Researcher: A tryptophan sits on a strand of this site, beside a helix rich in basic residues. The protein is a UPF0033 domain-containing protein, perhaps just one domain of it, and the binder is a nanobody, numbered sequentially along its chain.

Target: MSKPLHADAEWDAGDLGCGELVLDLRKRLRAMPGGVLKVVARDIGASEDLPAWCRLTGNELLAHDPDTTSFWIRSRS

Starting nanobody: QVQLVESGGGLVQTGDSLRLSCAASGRTDSVHGMGWFRQAPGKERELVAAINVSLGMLYYADFAKGRFTISRDNAKNMLYLRMSSLKPEDTAVYYCAATTDETFSRSDSDYAYWGQGTQVTVSS

This is the structural model for those sequences.
């Protein structure tokens, strides 16, 4: 499966930490049901926290690019 | 209750850059999204770029990625579209649009307020 190159929206989360990151991510995903959001998250914990959060909430992590700290997430609803 | 006025269009050559501006006035506190659409002769109006002003999310059409930048100045109630590396196929009337819908809107039917448009013509 190739990494998705397409996103329906982009959001630069900057250095937001885990708690604030996932709260703000949830708000954005709820604004785009079924859509794919490209998230740039530079917090070093994001690479572990975002995949786990997606599994717990039913949002789908489609791809992760560590070089650009980017995550493509499909909104569950 | 929201008025939008575009400016900055004109005649430019292939490869040039141009910045479009959109001044918003009225009940702008109710606006959750803004965007730029364009319509070339004989074609349907299409989304160029959009921003959710409350959540800071952006969208660009494929033809705009890498060449166009949408931005907003909240203090001045201005929306901008910086277009670079312009091509003849970018020739169109460009419209500023706004929505009060809290979901991230990318369809022209979701936008309630529209400017009158500004012509951009790119010569070869």
């Amino acid at each position: 499966m190739s990494k998705p190159l397409h996103a329906d929206a982009e959001w630069d989360a900057g250095d937001l930490g885990c708690g604030e990151l996932v709260l703000d991510l949830r708000k954005r995903l709820r604004a785009m049901p079924g859509g794919v959001l490209k998230v740039v998250a530079r917090d070093i914990g994001a690479s572990e926290d975002l995949p786990a959060w997606c599994r717990l909430t039913g949002n789908e992590l489609l791809a992760h690019d560590p070089d650009t700290t980017s995550f493509w997430i499909r909104s569950r609803s | 209750q929201v008025q939008l006025v575009e400016s900055g269009g004109g005649l430019v050559q292939t490869g040039d850059s141009l910045r479009l501006s959109c001044a918003a006035s009225g009940r702008t506190d109710s606006v959750h999204g803004m965007g730029w659409f364009r319509q070339a002769p004989g074609k349907e109006r299409e989304l160029v770029a959009a921003i959710n002003v409350s959540l800071g999310m952006l969208y660009y059409a494929d033809f705009a990625k890498g060449r166009f930048t949408i931005s907003r100045d909240n203090a001045k109630n201005m929306l901008y579209l910086r277009m670079s590396s312009l091509k003849p196929e970018d020739t169109a009337v460009y419209y500023c649009a706004a929505t009060t819908d809290e979901t991230f809107s990318r369809s022209d039917s979701d936008y309630a307020y529209w400017g009158q448009g500004t012509q951009v013509t790119v010569s070869s």

Modeller: All structures and outcomes here are computed, and none is measured at the bench.

Researcher: What does Asn52→His do in the nanobody's CDR2?

Modeller: Asn52 has no stable contact with the target. Predicted affinity increases greatly, making this the current lead. His52 has none either, though binder Leu55 now rests against target Lys27. The effect may be indirect, through the loop's shape.

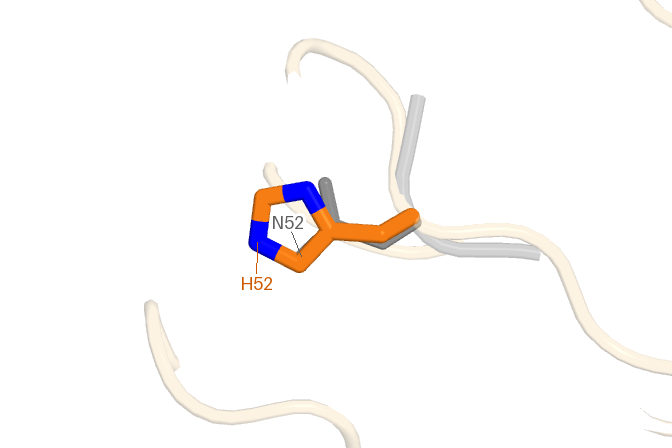
Asn52→His, with no target residue near enough to draw; close-ups show old side chains gray, new ones orange and target residues blue. Here and below, any dashes link polar atoms that lie close in one sampled model; the text follows the consensus of the predictions, so the two can differ.

Researcher: What about Met57→Val and Leu58→His in CDR2, with Thr103→Ile and Phe104→Asn in CDR3?

Modeller: Met57 lies against target Ala9, Arg28 and Leu37, and Leu58 shares a backbone hydrogen bond with target Glu10. Thr103 grazes target Ala31, while Phe104 bonds backbone to backbone with Ala31 and covers Ala9. This design is expected to be a far weaker binder. No reliable pose emerges, and no single mutation can be blamed.

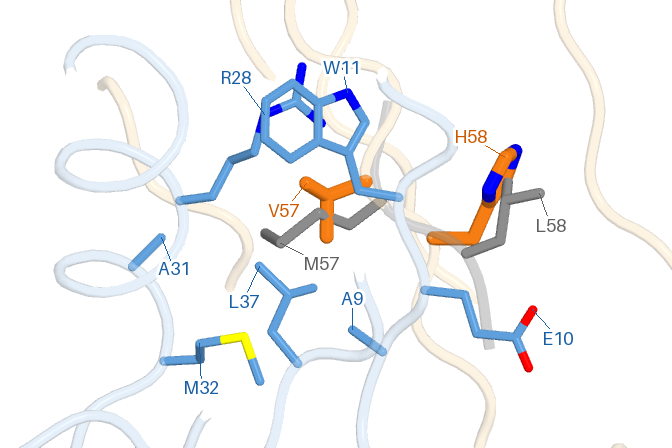
Met57→Val and Leu58→His, with target Ala9, Glu10, Arg28 and Leu37 among the residues drawn.

Researcher: And Phe104→Ser alone?

Modeller: That removes the ring lying on Ala9. It is predicted to weaken binding greatly. Ser104 makes no lasting contact, and binder Arg106 loses its packing and salt bridge with target Asp8. Binder Tyr60 and Lys65 reach target Glu10 and Ala7 instead, suggesting that the nanobody shifts without its hydrophobic anchor.

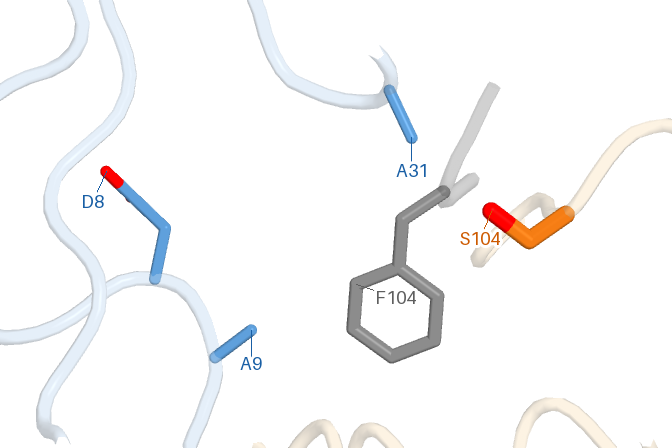
Phe104→Ser beside target Asp8, Ala9 and Ala31.

Researcher: How does Met57→Leu fare?

Modeller: Met57 sits between the target's strands and helix, on Ala9, Leu37 and Arg28. Predicted affinity increases, and this becomes the current lead. Leu57 touches the same residues, while Leu55 leaves Lys27. Leucine may fill this largely nonpolar spot with less flexibility to lose.

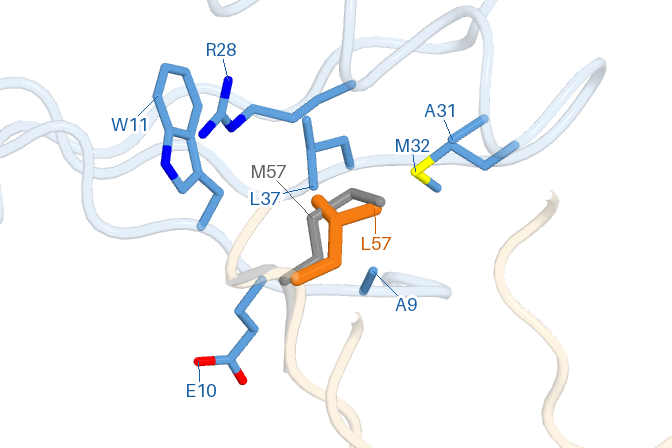
Met57→Leu, with target Ala9, Arg28, Leu37 and their neighbours.

Researcher: What about Asp101→Ser in CDR3?

Modeller: Asp101 has no steady partner on the target. Predicted affinity is essentially unchanged, so the current lead stays. Ser101 also has no partner, and the lost charge seems unimportant.

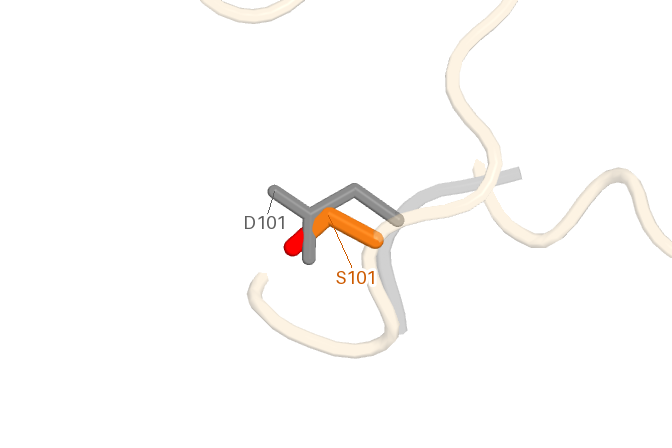
Asp101→Ser, with no target residue close enough to show.

Researcher: And Leu58→Gln?

Modeller: Leu58 holds Glu10 through its backbone. The mutation is expected to reduce affinity and is dropped. Gln58 keeps that hydrogen bond, so the contacts don't explain the loss.

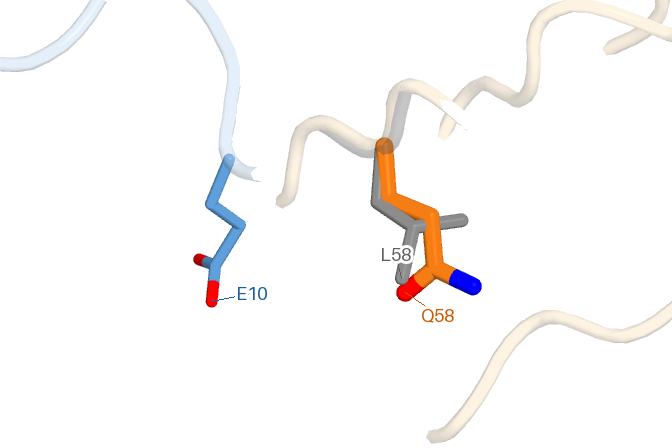
Leu58→Gln next to target Glu10.

Researcher: What happens with Thr99→Ser and Thr103→Lys, both in CDR3?

Modeller: Thr99 makes no steady contact, and Thr103 only brushes Ala31. The pair is predicted to strengthen binding and becomes the current lead. Ser99 remains out of contact, but Lys103 lies against target Ala31 and Pro33. Its long hydrocarbon stem may cover the end of the helix, though the mutations aren't tested separately.

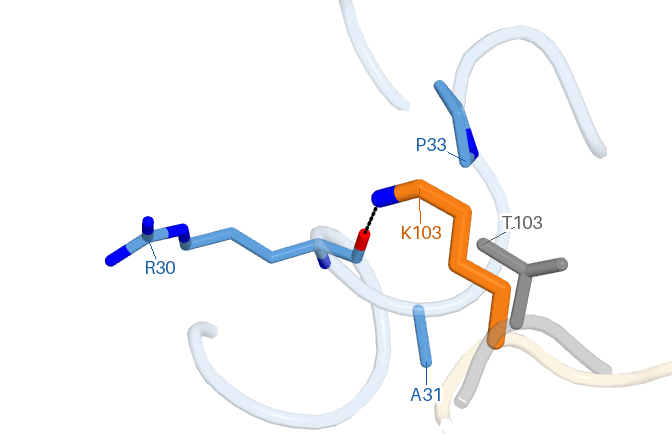
Thr103→Lys near target Arg30, Ala31 and Pro33.

Researcher: Take Ser54→His in CDR2, with Arg106→Lys, Ser107→Arg and Tyr111→Phe in CDR3.

Modeller: Ser54 skims Arg28, and Arg106 packs against Asp8 and forms a salt bridge with it. The other two lack stable contacts. This design is expected to be a stronger binder, so all four carry forward in the current lead. Lys106 keeps the salt bridge and hydrogen-bonds to Asp8's backbone, while His54 still only skims Arg28, and Arg107 and Phe111 gain no partners. Lysine may suit Asp8 well, but the credit belongs to the group.

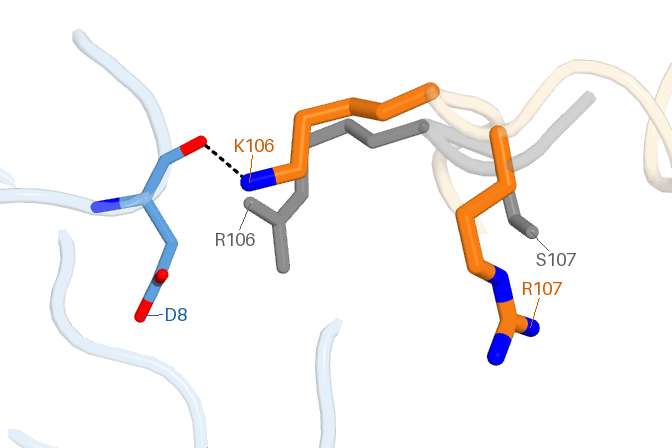
Arg106→Lys and Ser107→Arg, with target Asp8.

Researcher: What about Leu57→Lys with Leu58→Asp?

Modeller: Leu57 rests on Ala9, Arg28 and Leu37, and Leu58 pairs with Glu10's backbone. Predicted affinity decreases sharply, and the complex has no trustworthy pose. Plausibly, lysine is unwelcome in a nonpolar spot beside Arg28, and aspartate repels Glu10, though either could dominate.

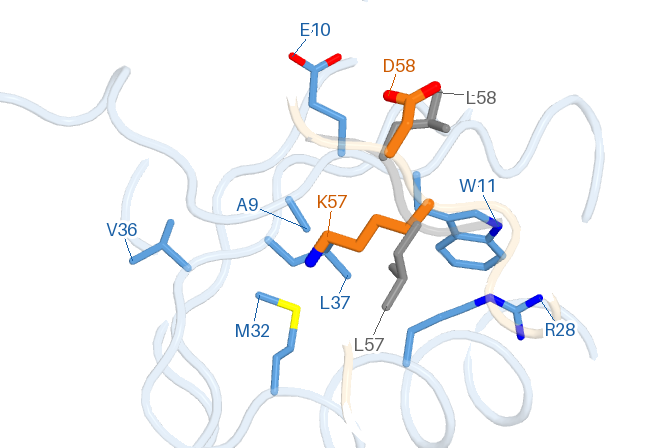
Leu57→Lys and Leu58→Asp laid onto the earlier design's pose, near target Ala9, Glu10, Arg28 and Leu37.

Researcher: And Lys103→Phe?

Modeller: Lys103 covers Ala31 and Pro33. The mutation is predicted to weaken binding, so lysine stays. Phe103 touches both residues too, so the contacts give no clear reason. A flexible chain with a charged tip may suit this edge better than a rigid ring.

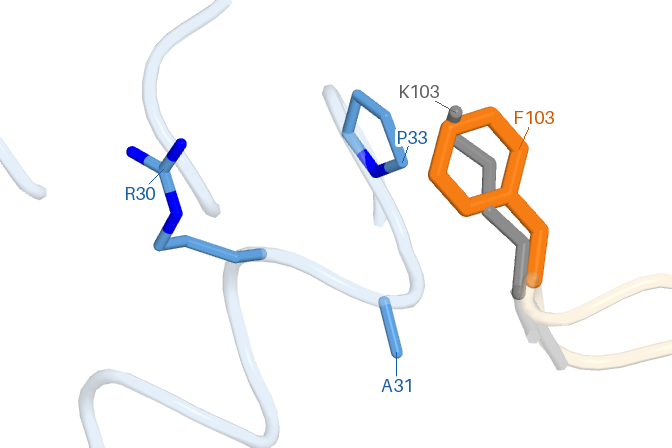
Lys103→Phe by target Arg30, Ala31 and Pro33.

Researcher: How about Val31→Ile in CDR1, with Lys103→Leu, Asp108→Glu and Ala112→Asp in CDR3?

Modeller: Of these binder residues, only Lys103 steadily touches the target, at Ala31 and Pro33. The set is expected to reduce affinity and is left behind. Leu103 keeps both contacts and the others gain none, leaving the cause unclear.

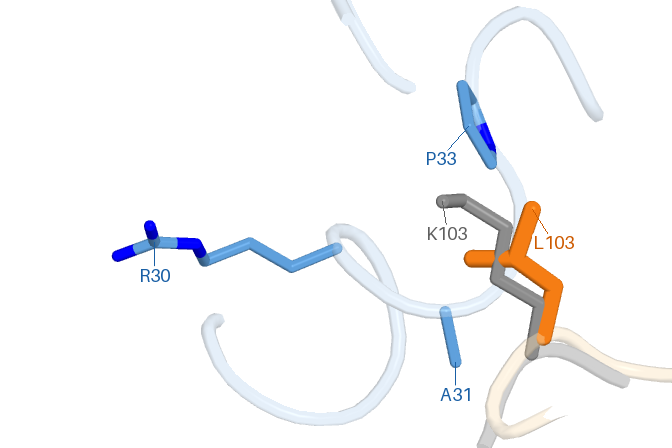
Lys103→Leu alongside target Arg30, Ala31 and Pro33.

Researcher: What does Phe104→Ser do in the current lead?

Modeller: Phe104 still covers Ala9 and bonds to Ala31's backbone. Predicted affinity again decreases greatly. Ser104 loses both contacts, Leu57 leaves Ala9, and Lys103 leaves Ala31 and Pro33, while binder Tyr59 and Tyr60 settle on Ala9 and Glu10. Serine could form the same backbone bond, so the ring probably holds the loop in place for it.

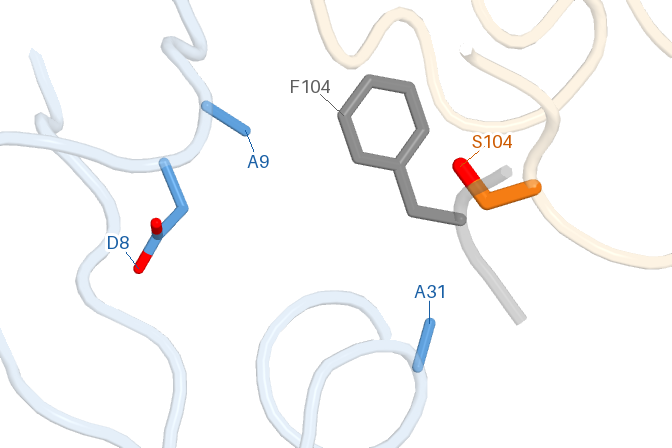
Phe104→Ser, shown with target Asp8, Ala9 and Ala31.

Researcher: And Leu57→Ile?

Modeller: Leu57 contacts Ala9, Arg28 and Leu37. The isomer is expected to be a weaker binder and isn't kept. Ile57 retains Arg28 but trades Ala9 and Leu37 for target Trp11. Branching next to the backbone probably keeps it from reaching where leucine and methionine do.

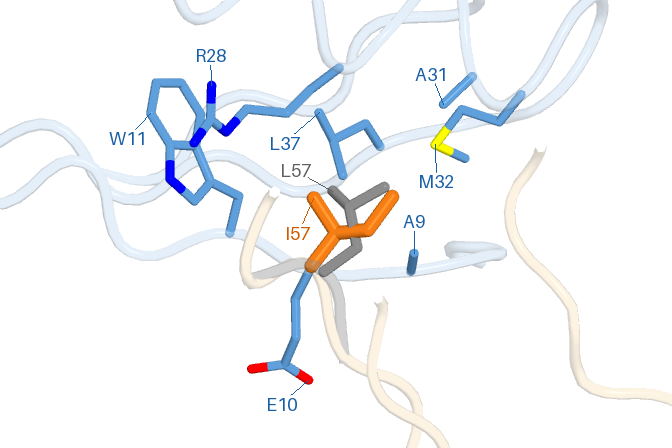
Leu57→Ile among target Ala9, Trp11, Arg28 and Leu37.

Researcher: What if Leu57→Ile comes with Tyr59→Asp?

Modeller: Leu57 has those same partners, and Tyr59, also in CDR2, leans on Asp8. The pair is predicted to weaken binding greatly. Ile57 again sits on Trp11 and Arg28, and Asp59 stays against Asp8. The loss exceeds that from isoleucine alone, likely because a carboxylate replaces a ring beside another negative charge.

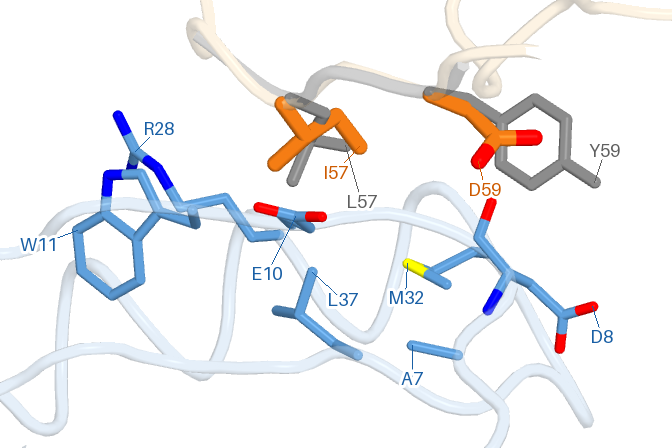
Leu57→Ile and Tyr59→Asp, with target Asp8, Trp11, Arg28 and nearby residues.

Researcher: Consider Leu55→Ile, Leu57→Phe, Tyr59→Trp and Lys106→Arg.

Modeller: Leu55 packs against Arg28 and hydrogen-bonds to it through its own backbone. Leu57 rests on Ala9, Arg28 and Leu37, while Tyr59 and Lys106 engage Asp8. The combination is expected to reduce affinity severely, and no dependable pose results. Larger rings may crowd the interface, but no mutation is isolated.

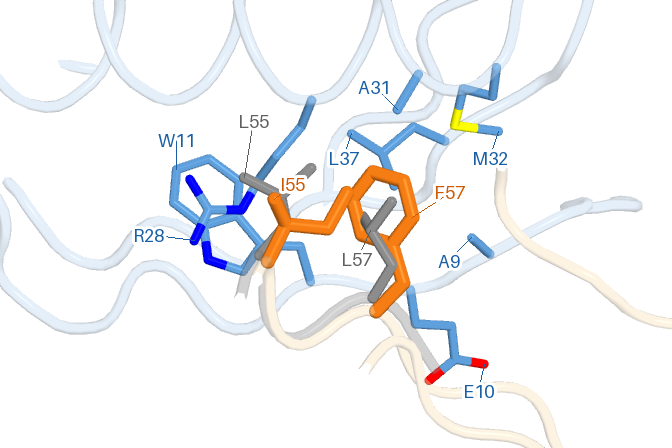
Leu57→Phe and Leu55→Ile, with target Ala9, Trp11, Arg28 and Leu37 among those drawn.

Researcher: And Asp101→Ser, Lys103→Leu, Arg107→Glu and Asp110→Glu in CDR3?

Modeller: Only Lys103 has steady partners, Ala31 and Pro33. Predicted affinity stays about level, and the current lead stands. Leu103 preserves those contacts, and the rest make none. Leucine thus seems tolerable in this company, so it may not explain the earlier loss with Lys103→Leu.

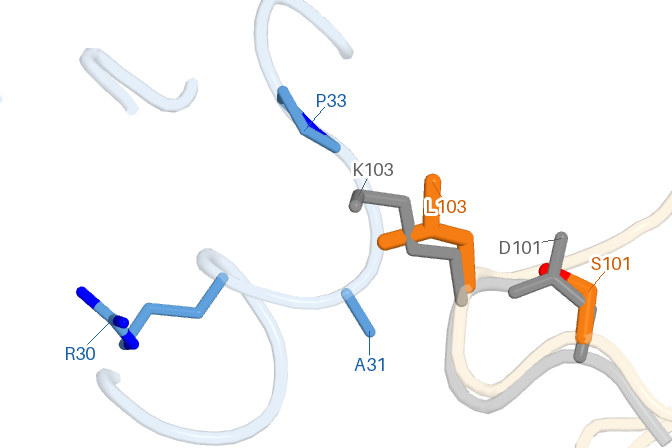
Lys103→Leu and Asp101→Ser, with target Arg30, Ala31 and Pro33.

Researcher: Which design is best overall?

Modeller: The one carrying Asn52→His, Ser54→His, Met57→Leu, Thr99→Ser, Thr103→Lys, Arg106→Lys, Ser107→Arg and Tyr111→Phe. It is expected to be a far stronger binder than the starting nanobody, and its interface is modelled with confidence.

Final nanobody: QVQLVESGGGLVQTGDSLRLSCAASGRTDSVHGMGWFRQAPGKERELVAAIHVHLGLLYYADFAKGRFTISRDNAKNMLYLRMSSLKPEDTAVYYCAASTDEKFSKRDSDFAYWGQGTQVTVSS

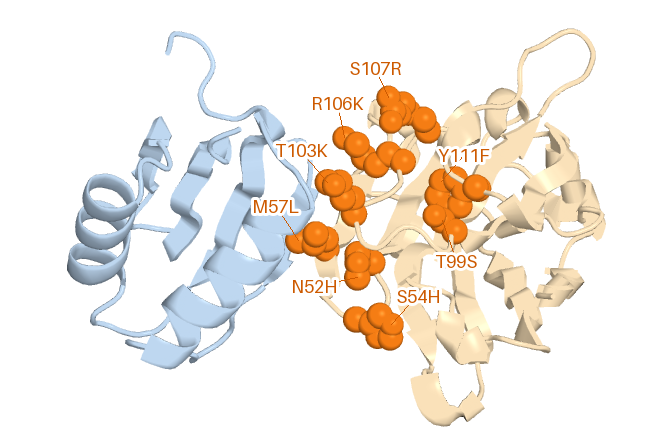
The final complex, target pale blue and binder pale orange, with side chains that differ from the start as orange spheres.

Researcher: So what does this target want from a binder?

Modeller: The predictions favor hydrophobic packing around target Ala9: leucine at binder position 57, also reaching Arg28 and Leu37, and phenylalanine at 104, with its backbone bonded to Ala31. Around these, they favor Leu55 on Arg28, Leu58 paired with Glu10's backbone, Lys103 over Ala31 and Pro33, and both Tyr59 and a positive charge at 106 against Asp8. Histidine at 52 is strongly favored despite having no steady contact.

They disfavor serine at 104, isoleucine at 57, glutamine at 58, phenylalanine at 103 and an acid at 59 facing Asp8. Charges at 57 and 58, or larger rings at 57 and 59, also look unpromising, though that evidence comes only from combined mutations.